User: Which surface does this minibinder cover? Its target is the endonuclease domain of the replication-associated protein (Rep) from Bean golden yellow mosaic virus.

Target: RVQSKNYFLTYPRCTIPKEEALSQLQKIHTTTNKKFIKVCEERHDNGEPHLHALIQFEGKFICTNKRLFDLVSTTRSAHFHPNIQGAKSSSDVKEYIDKDGVTIEWGQF

Starting binder: SEEEEEEEELLEDIREIIRQFREKVAQLIRDPGDEQVFQNIIAAIITLRDVTRDLIEVRRRRRRNQ

Predicted starting complex, target first:
């Protein structure tokens, strides 16, 4: 069980494009309204693709479903289960939001 | 105690879920055809079930440890 306004999601070895990931994350049903989503495409030094996402809710969101944020690949029939972390500090959130690179956003922070 | 703190956190979470549930129900009353709000209400009910189950287990553990 995680309870936070801000959620960090890490999808190792995930090849879903950032636009598709954003679309899937926007569609999940949550008790608290989503305010802001940022998705980042990254690669490890070994070339392995990763996705990272920040979801900010309008208030504290209590998450009891470990599969709530899973992404589904339409091309590989694969599920990508993220590491889910509630953000511990506002500086960590700001650092993520200021992140440059292959990113896409929805909403207003 | 740690068990007392865990129980209080779960109770606080239950109160917050109920507040969010009431807010969504009020939205649905204003617009009864809002499928998104309806689904968010279902999500709140499921979340409440899960947190309540956790609370019951904490209270059972506390009774065993007395």
């Amino acid at each position: 069980r995680v309870q936070s306004k801000n959620y960090f999601l890490t999808y190792p070895r995930c090849t879903i494009p950032k636009e598709e990931a954003l679309s899937q994350l926007q569609k999940i049903h949550t008790t608290t309204n989503k305010k802001f989503i940022k998705v980042c495409e990254e690669r490890h030094d070994n070339g392995e693709p990763h996705l990272h996402a920040l979801i900010q809710f309008e208030g504290k969101f209590i998450c009891t479903n470990k599969r709530l944020f899973d992404l589904v690949s339409t091309t590989r029939s694969a599920h990508f289960h993220p590491n889910i972390q509630g953000a511990k500090s506002s500086s960590d959130v700001k650092e993520y939001i200021d992140k440059d690179g292959v990113t896409i956003e929805w909403g207003q922070f | 105690s740690e068990e007392e703190e865990e129980e209080e956190e779960l109770l606080e979470d239950i109160r917050e879920i109920i507040r969010q549930f009431r807010e969504k129900v009020a939205q649905l009353i204003r617009d009864p055809g809002d499928e998104q709000v309806f689904q968010n209400i279902i999500a709140a009910i499921i979340t409440l079930r899960d947190v309540t189950r956790d609370l019951i287990e904490v209270r059972r553990r506390r009774r065993r440890n007395q």

Reply: The binder's two helices lie across the target's strand residues Gln3, Phe61 and Ile62, along with loop residues Arg1, His29 through Asn33, Lys60 and Thr64. All structures here are computed, and each effect on binding is a judgment drawn from a model's rating of the interface, with nothing measured.

User: Binder Thr47, in the second helix, rests against target Ile62. What does p.Thr47Lys do?

Reply: The mutant scores below the starting design. The model cannot place it reliably, perhaps because a charged side chain suits this hydrophobic contact poorly.

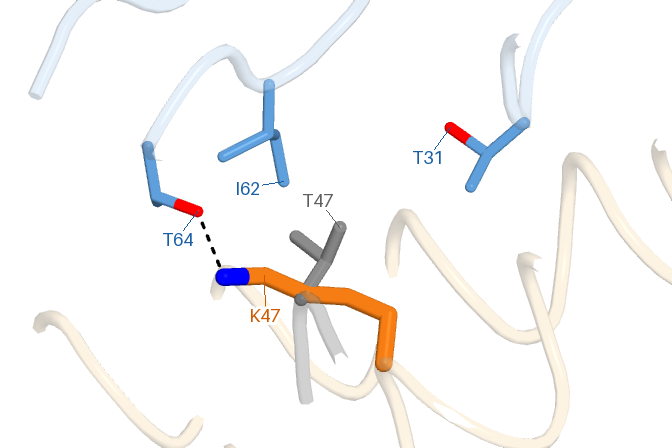
The p.Thr47Lys site with target Thr31, Ile62 and Thr64, showing the old side chain in gray, the new one in orange and target residues in blue. Each close-up shows one of several predicted models, with close polar atoms joined by dashes; the description keeps to bonds found in a majority of the models.

User: And p.Ala44Lys? That alanine sits against target Thr31.

Reply: It is disfavored by the calculation, and no dependable pose emerges. Lysine may be too long for the space between the second helix and the target loop.

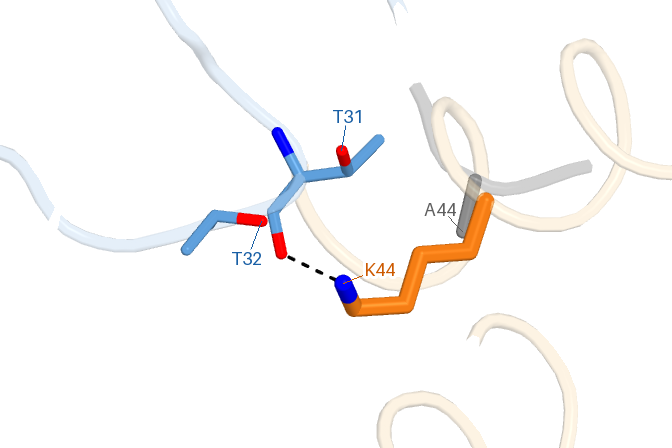
The p.Ala44Lys substitution beside target Thr31 and Thr32.

User: In the first helix, Gln20 hydrogen-bonds to target Thr31, Thr32 and the backbone of Lys60. How does p.Gln20Trp fare?

Reply: It is a poorer predicted binder, with an uncertain placement. A rigid, bulky ring probably fits badly where glutamine reaches between polar groups.

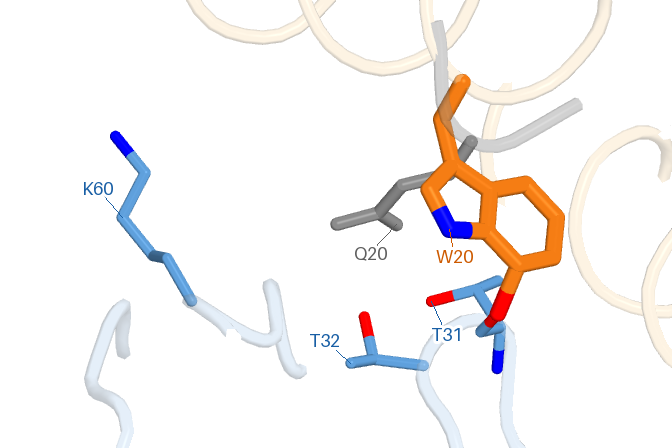
The p.Gln20Trp substitution with target Thr31, Thr32 and Lys60.

User: What about p.Glu16Asp, a turn earlier, where the glutamate leans on target Ile62?

Reply: It scores about level with the start, which remains the best design so far. Asp16 forms a salt bridge with target Lys60, while binder Gln20 loses its hydrogen bonds to target Thr31 and the Lys60 backbone. The gain and losses may cancel.

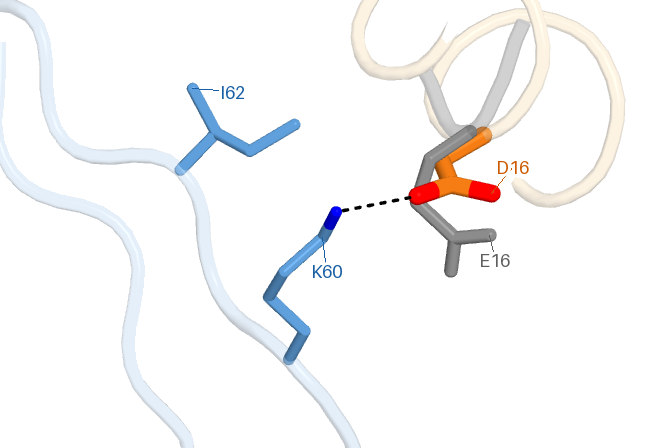
Target Lys60 and Ile62 next to p.Glu16Asp.

User: Suppose an acid replaces the threonine touching target Ile62, as in p.Thr47Glu?

Reply: That mutant is less likely to bind, by the model, and has no settled pose. Since lysine also loses ground here, the site seems to dislike charge of either sign.

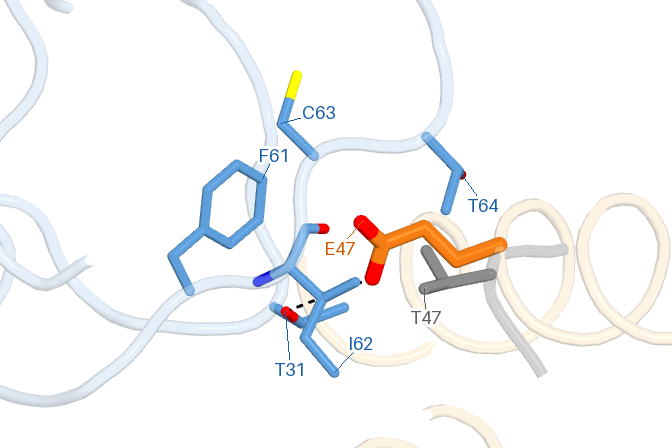
The p.Thr47Glu site among target Thr31, Phe61, Ile62, Cys63 and Thr64.

User: How does p.Gln20Arg compare, given the glutamine's hydrogen bonds to target Thr31, Thr32 and Lys60?

Reply: The calculation rates it about the same, so glutamine stays. Arg20 lies against target Thr31 without those bonds. Unlike tryptophan, its flexible chain may adapt to the space well enough to compensate.

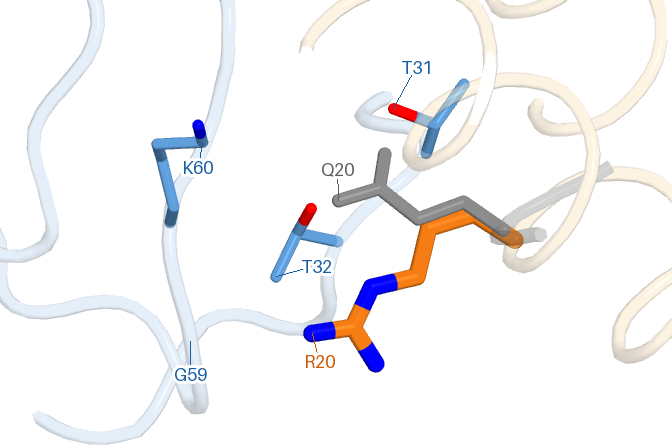
The p.Gln20Arg substitution near target Thr31, Thr32, Gly59 and Lys60.

User: Leu28, in the first helix, makes no consistent contact with the target. What happens with p.Leu28Phe?

Reply: It scores above the start and becomes the best design so far. Phe28 has no lasting target contact either, so the contacts do not explain the gain.

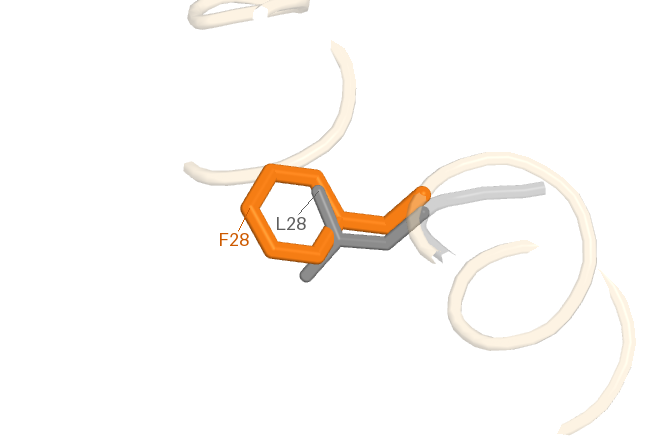
The p.Leu28Phe site, with no target residue near enough to draw.

User: With Phe28 in place, what does p.Asn40Gln do? This second-helix asparagine touches target Thr30 and hydrogen-bonds to its backbone.

Reply: The calculation strongly favors it, and it is carried forward. Gln40 keeps the backbone bond and adds a hydrogen bond to target Asn33. Binder Gln20 meanwhile trades its hydrogen bond to target Thr32 for a packing contact. The extra methylene at position 40 probably lets the amide span more of the loop.

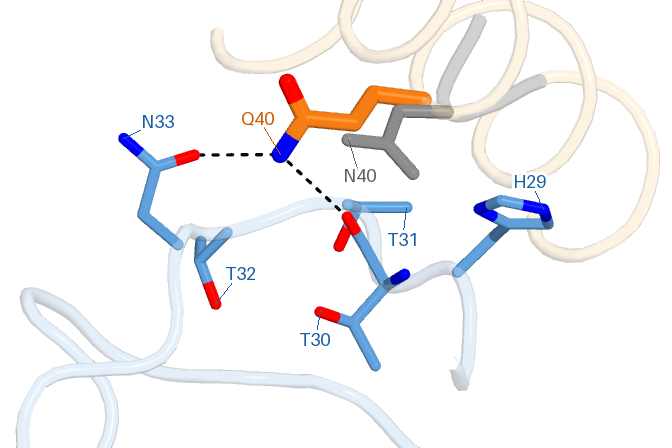
The p.Asn40Gln substitution along the target loop from His29 to Asn33.

User: In that design, second-helix Asp54 has a salt bridge with target Arg1. What about p.Asp54Met?

Reply: It is inferior by the score. The binder adopts a different pose, with Met54 against target Phe8, Asp92, Val93 and Tyr96. Exchanging a charge pair for a hydrophobic side chain may draw it toward a less suitable arrangement.

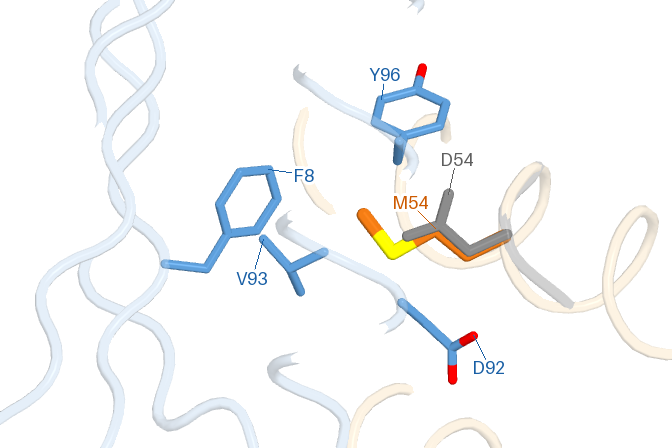
The p.Asp54Met site with target Phe8, Asp92, Val93 and Tyr96, the old binder laid onto the new pose.

User: Binder Glu16 still lies against target Ile62. How does p.Glu16Asn do?

Reply: It scores far below the best design so far. Asn16 only grazes target Lys60, although binder Gln20 regains its hydrogen bond to target Thr32 and binder Ala44 meets target Thr31. Asparagine may offer neither glutamate's packing nor aspartate's charge.

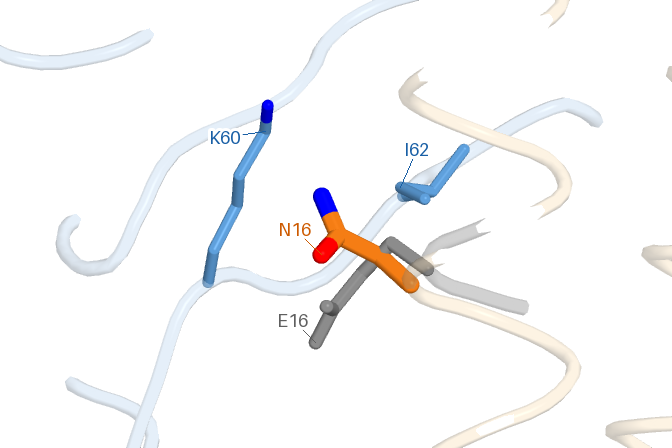
The p.Glu16Asn substitution beside target Lys60 and Ile62.

User: And p.Leu11Glu, at a first-helix position without regular target contact?

Reply: Predicted binding is essentially unchanged, and leucine is kept. Glu11 finds no steady partner on the target either, which may be why it matters little.

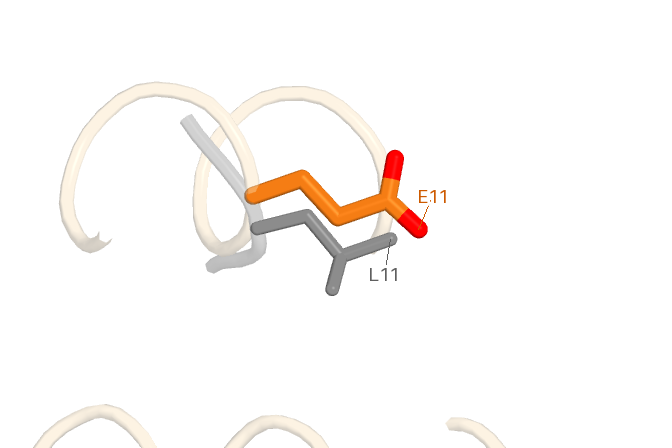
The p.Leu11Glu site, with no target residue within drawing range.

User: First-helix Asp13 forms a salt bridge with target Arg1 and touches target Ile62. What follows from p.Asp13Lys?

Reply: The mutant is a much poorer predicted binder, and the model finds no convincing placement. Reversing the charge removes the acid from that bridge and probably repels target Arg1 and nearby Lys60.

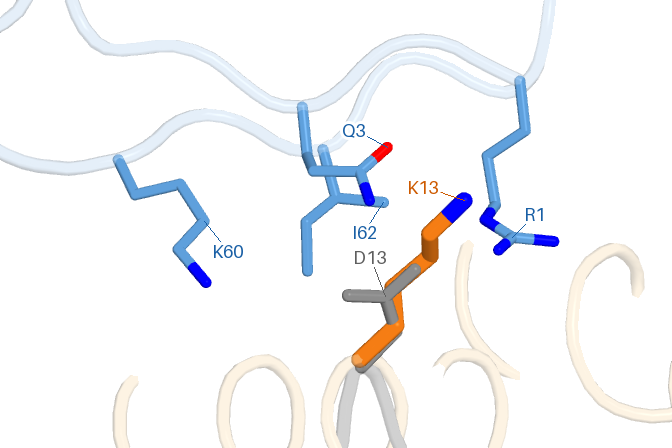
The p.Asp13Lys mutant laid onto the earlier design's pose, with target Arg1, Gln3, Lys60 and Ile62.

User: What does p.Thr47Ile do at the threonine's contact with target Ile62?

Reply: It is superior by the score, and joins Phe28 and Gln40 in the best design so far. Ile47 nestles against both Phe61 and Ile62 of the target. It keeps threonine's branched shape but is wholly nonpolar, which likely suits this patch as the charged replacements do not.

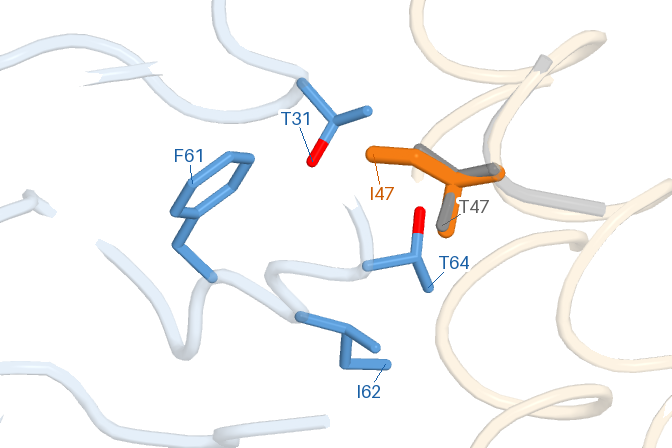
The p.Thr47Ile substitution with target Thr31, Phe61, Ile62 and Thr64.

User: Binder Gln20 now touches target Thr32 and hydrogen-bonds to target Thr31 and the Lys60 backbone. What about p.Gln20Gly?

Reply: By the model, it is far less likely to bind, and its position is unresolved. Glycine leaves empty the space that glutamine or arginine fills, and may also loosen the helix.

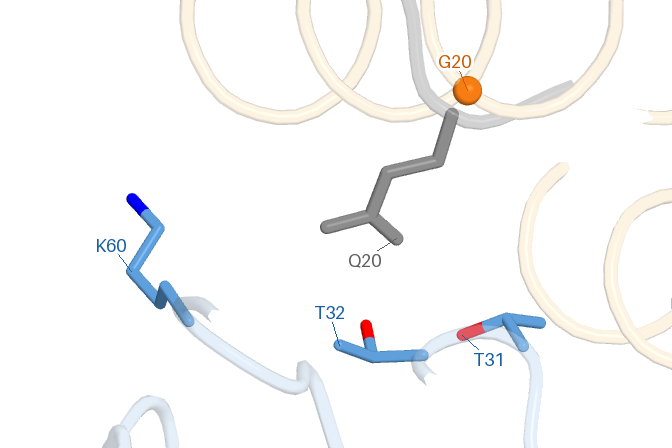
Target Thr31, Thr32 and Lys60 around p.Gln20Gly.

User: Binder Glu16 currently rests on target Lys60 and Ile62. How does p.Glu16Leu compare?

Reply: The two score about alike, so glutamate stays. Leu16 touches the same residues, while binder Gln20 shifts its packing from target Thr32 to Thr31. Charge appears dispensable at position 16 if the side chain packs suitably.

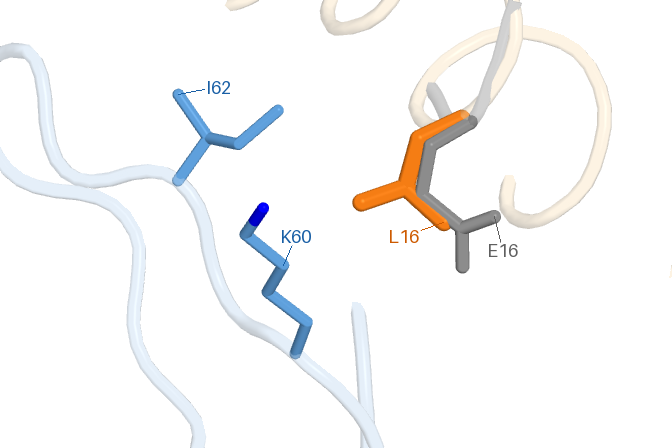
The p.Glu16Leu substitution with target Lys60 and Ile62.

User: And p.Ala44Ser, where the alanine now just brushes target Thr31?

Reply: The calculation has no real preference, and alanine is retained. Ser44 makes the same faint contact. Set beside the lysine result, this suggests that a small side chain is what fits.

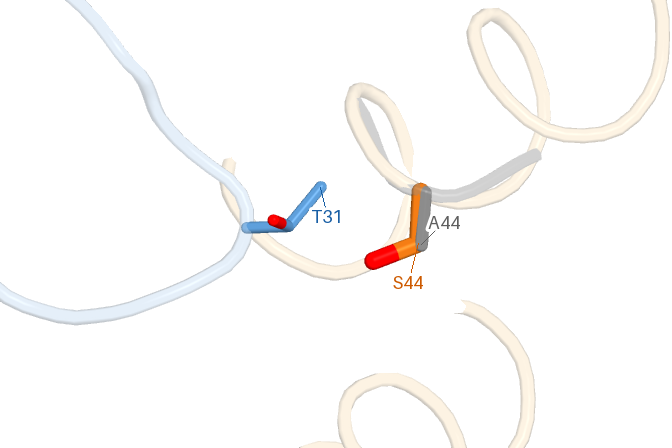
The p.Ala44Ser substitution next to target Thr31.

User: What happens with p.Ile47Arg, at the contact with target Phe61 and Ile62?

Reply: It is heavily disfavored by the calculation and yields no trustworthy pose. As with lysine and glutamate, the likely problem is a long, charged side chain against a nonpolar surface.

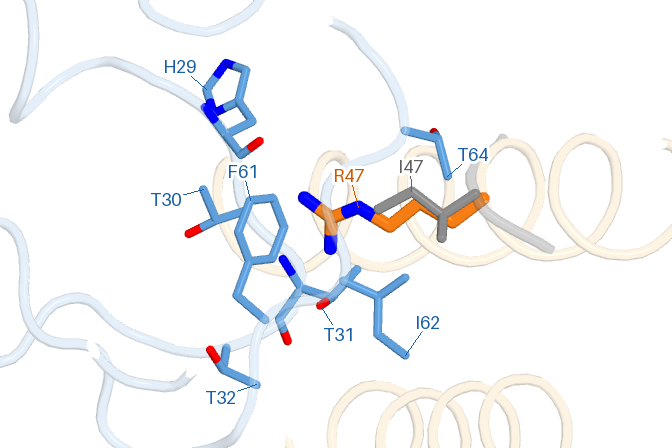
The p.Ile47Arg mutant laid onto the earlier design's pose, with target His29 through Thr32, Phe61, Ile62 and Thr64.

User: What about p.Glu16Trp, replacing the glutamate that lies on target Lys60 and Ile62?

Reply: It is far inferior by the score. Trp16 touches both residues and hydrogen-bonds to the target's Lys60 backbone, but its neighbors change. Binder Ile17 moves from target Ile62 to Thr31, binder Ala44 settles against that threonine, and binder Gln20 loses its bond to target Thr31 and its packing with Thr32. The large ring seems to gain its own contacts at the expense of the surrounding fit.

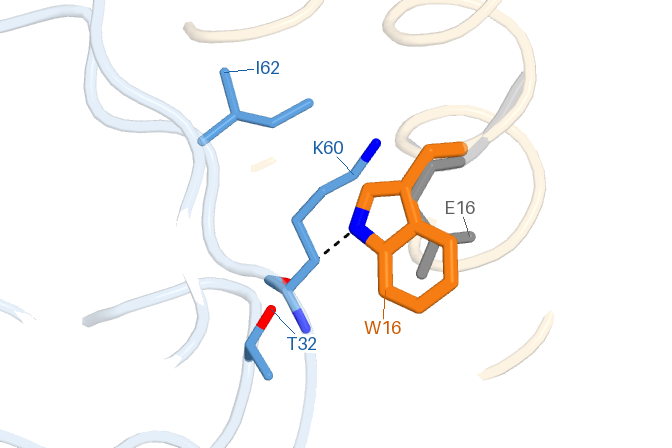
The p.Glu16Trp substitution near target Thr32, Lys60 and Ile62.

User: Which design comes out best overall?

Reply: The one carrying p.Leu28Phe/p.Asn40Gln/p.Thr47Ile. It is a far better predicted binder than the start, with a confidently modelled interface.

Final binder: SEEEEEEEELLEDIREIIRQFREKVAQFIRDPGDEQVFQQIIAAIIILRDVTRDLIEVRRRRRRNQ

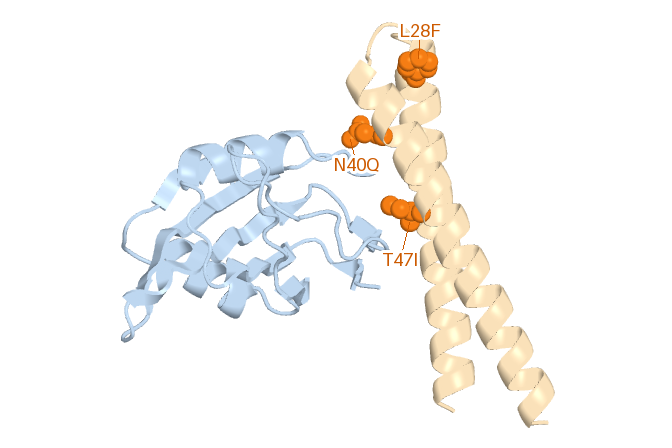
The whole final complex, with the target pale blue, the binder pale orange and the side chains that differ from the start as orange spheres.

User: So what does this target want from a binder?

Reply: The predictions favor a hydrophobic center surrounded by polar contacts. At the center, binder Ile47 covers target Phe61 and Ile62, with binder Ile17 also against Ile62. Along the target loop, they favor glutamine at binder position 40, reaching both the Thr30 backbone and Asn33. Binder position 20 appears to need a long, flexible side chain, with glutamine and arginine about equal.

Acids face the target's basic edge. In the final model, binder Asp13 pairs with target Arg1 and Lys60, and binder Glu9 and Asp54 also pair with Arg1. Hydrogen bonds from binder Lys24 to target Asn33 and from binder Asp50 to target Thr64 add to the rim, though no mutant tests them. Binder position 16 accepts an acid or leucine, and position 44 accepts alanine or serine. Phenylalanine is favored at binder position 28 for no evident interface reason.

On the binder, the predictions argue against charge at 47, lysine at 13 or 44, methionine at 54, glycine or tryptophan at 20, and asparagine or tryptophan at 16.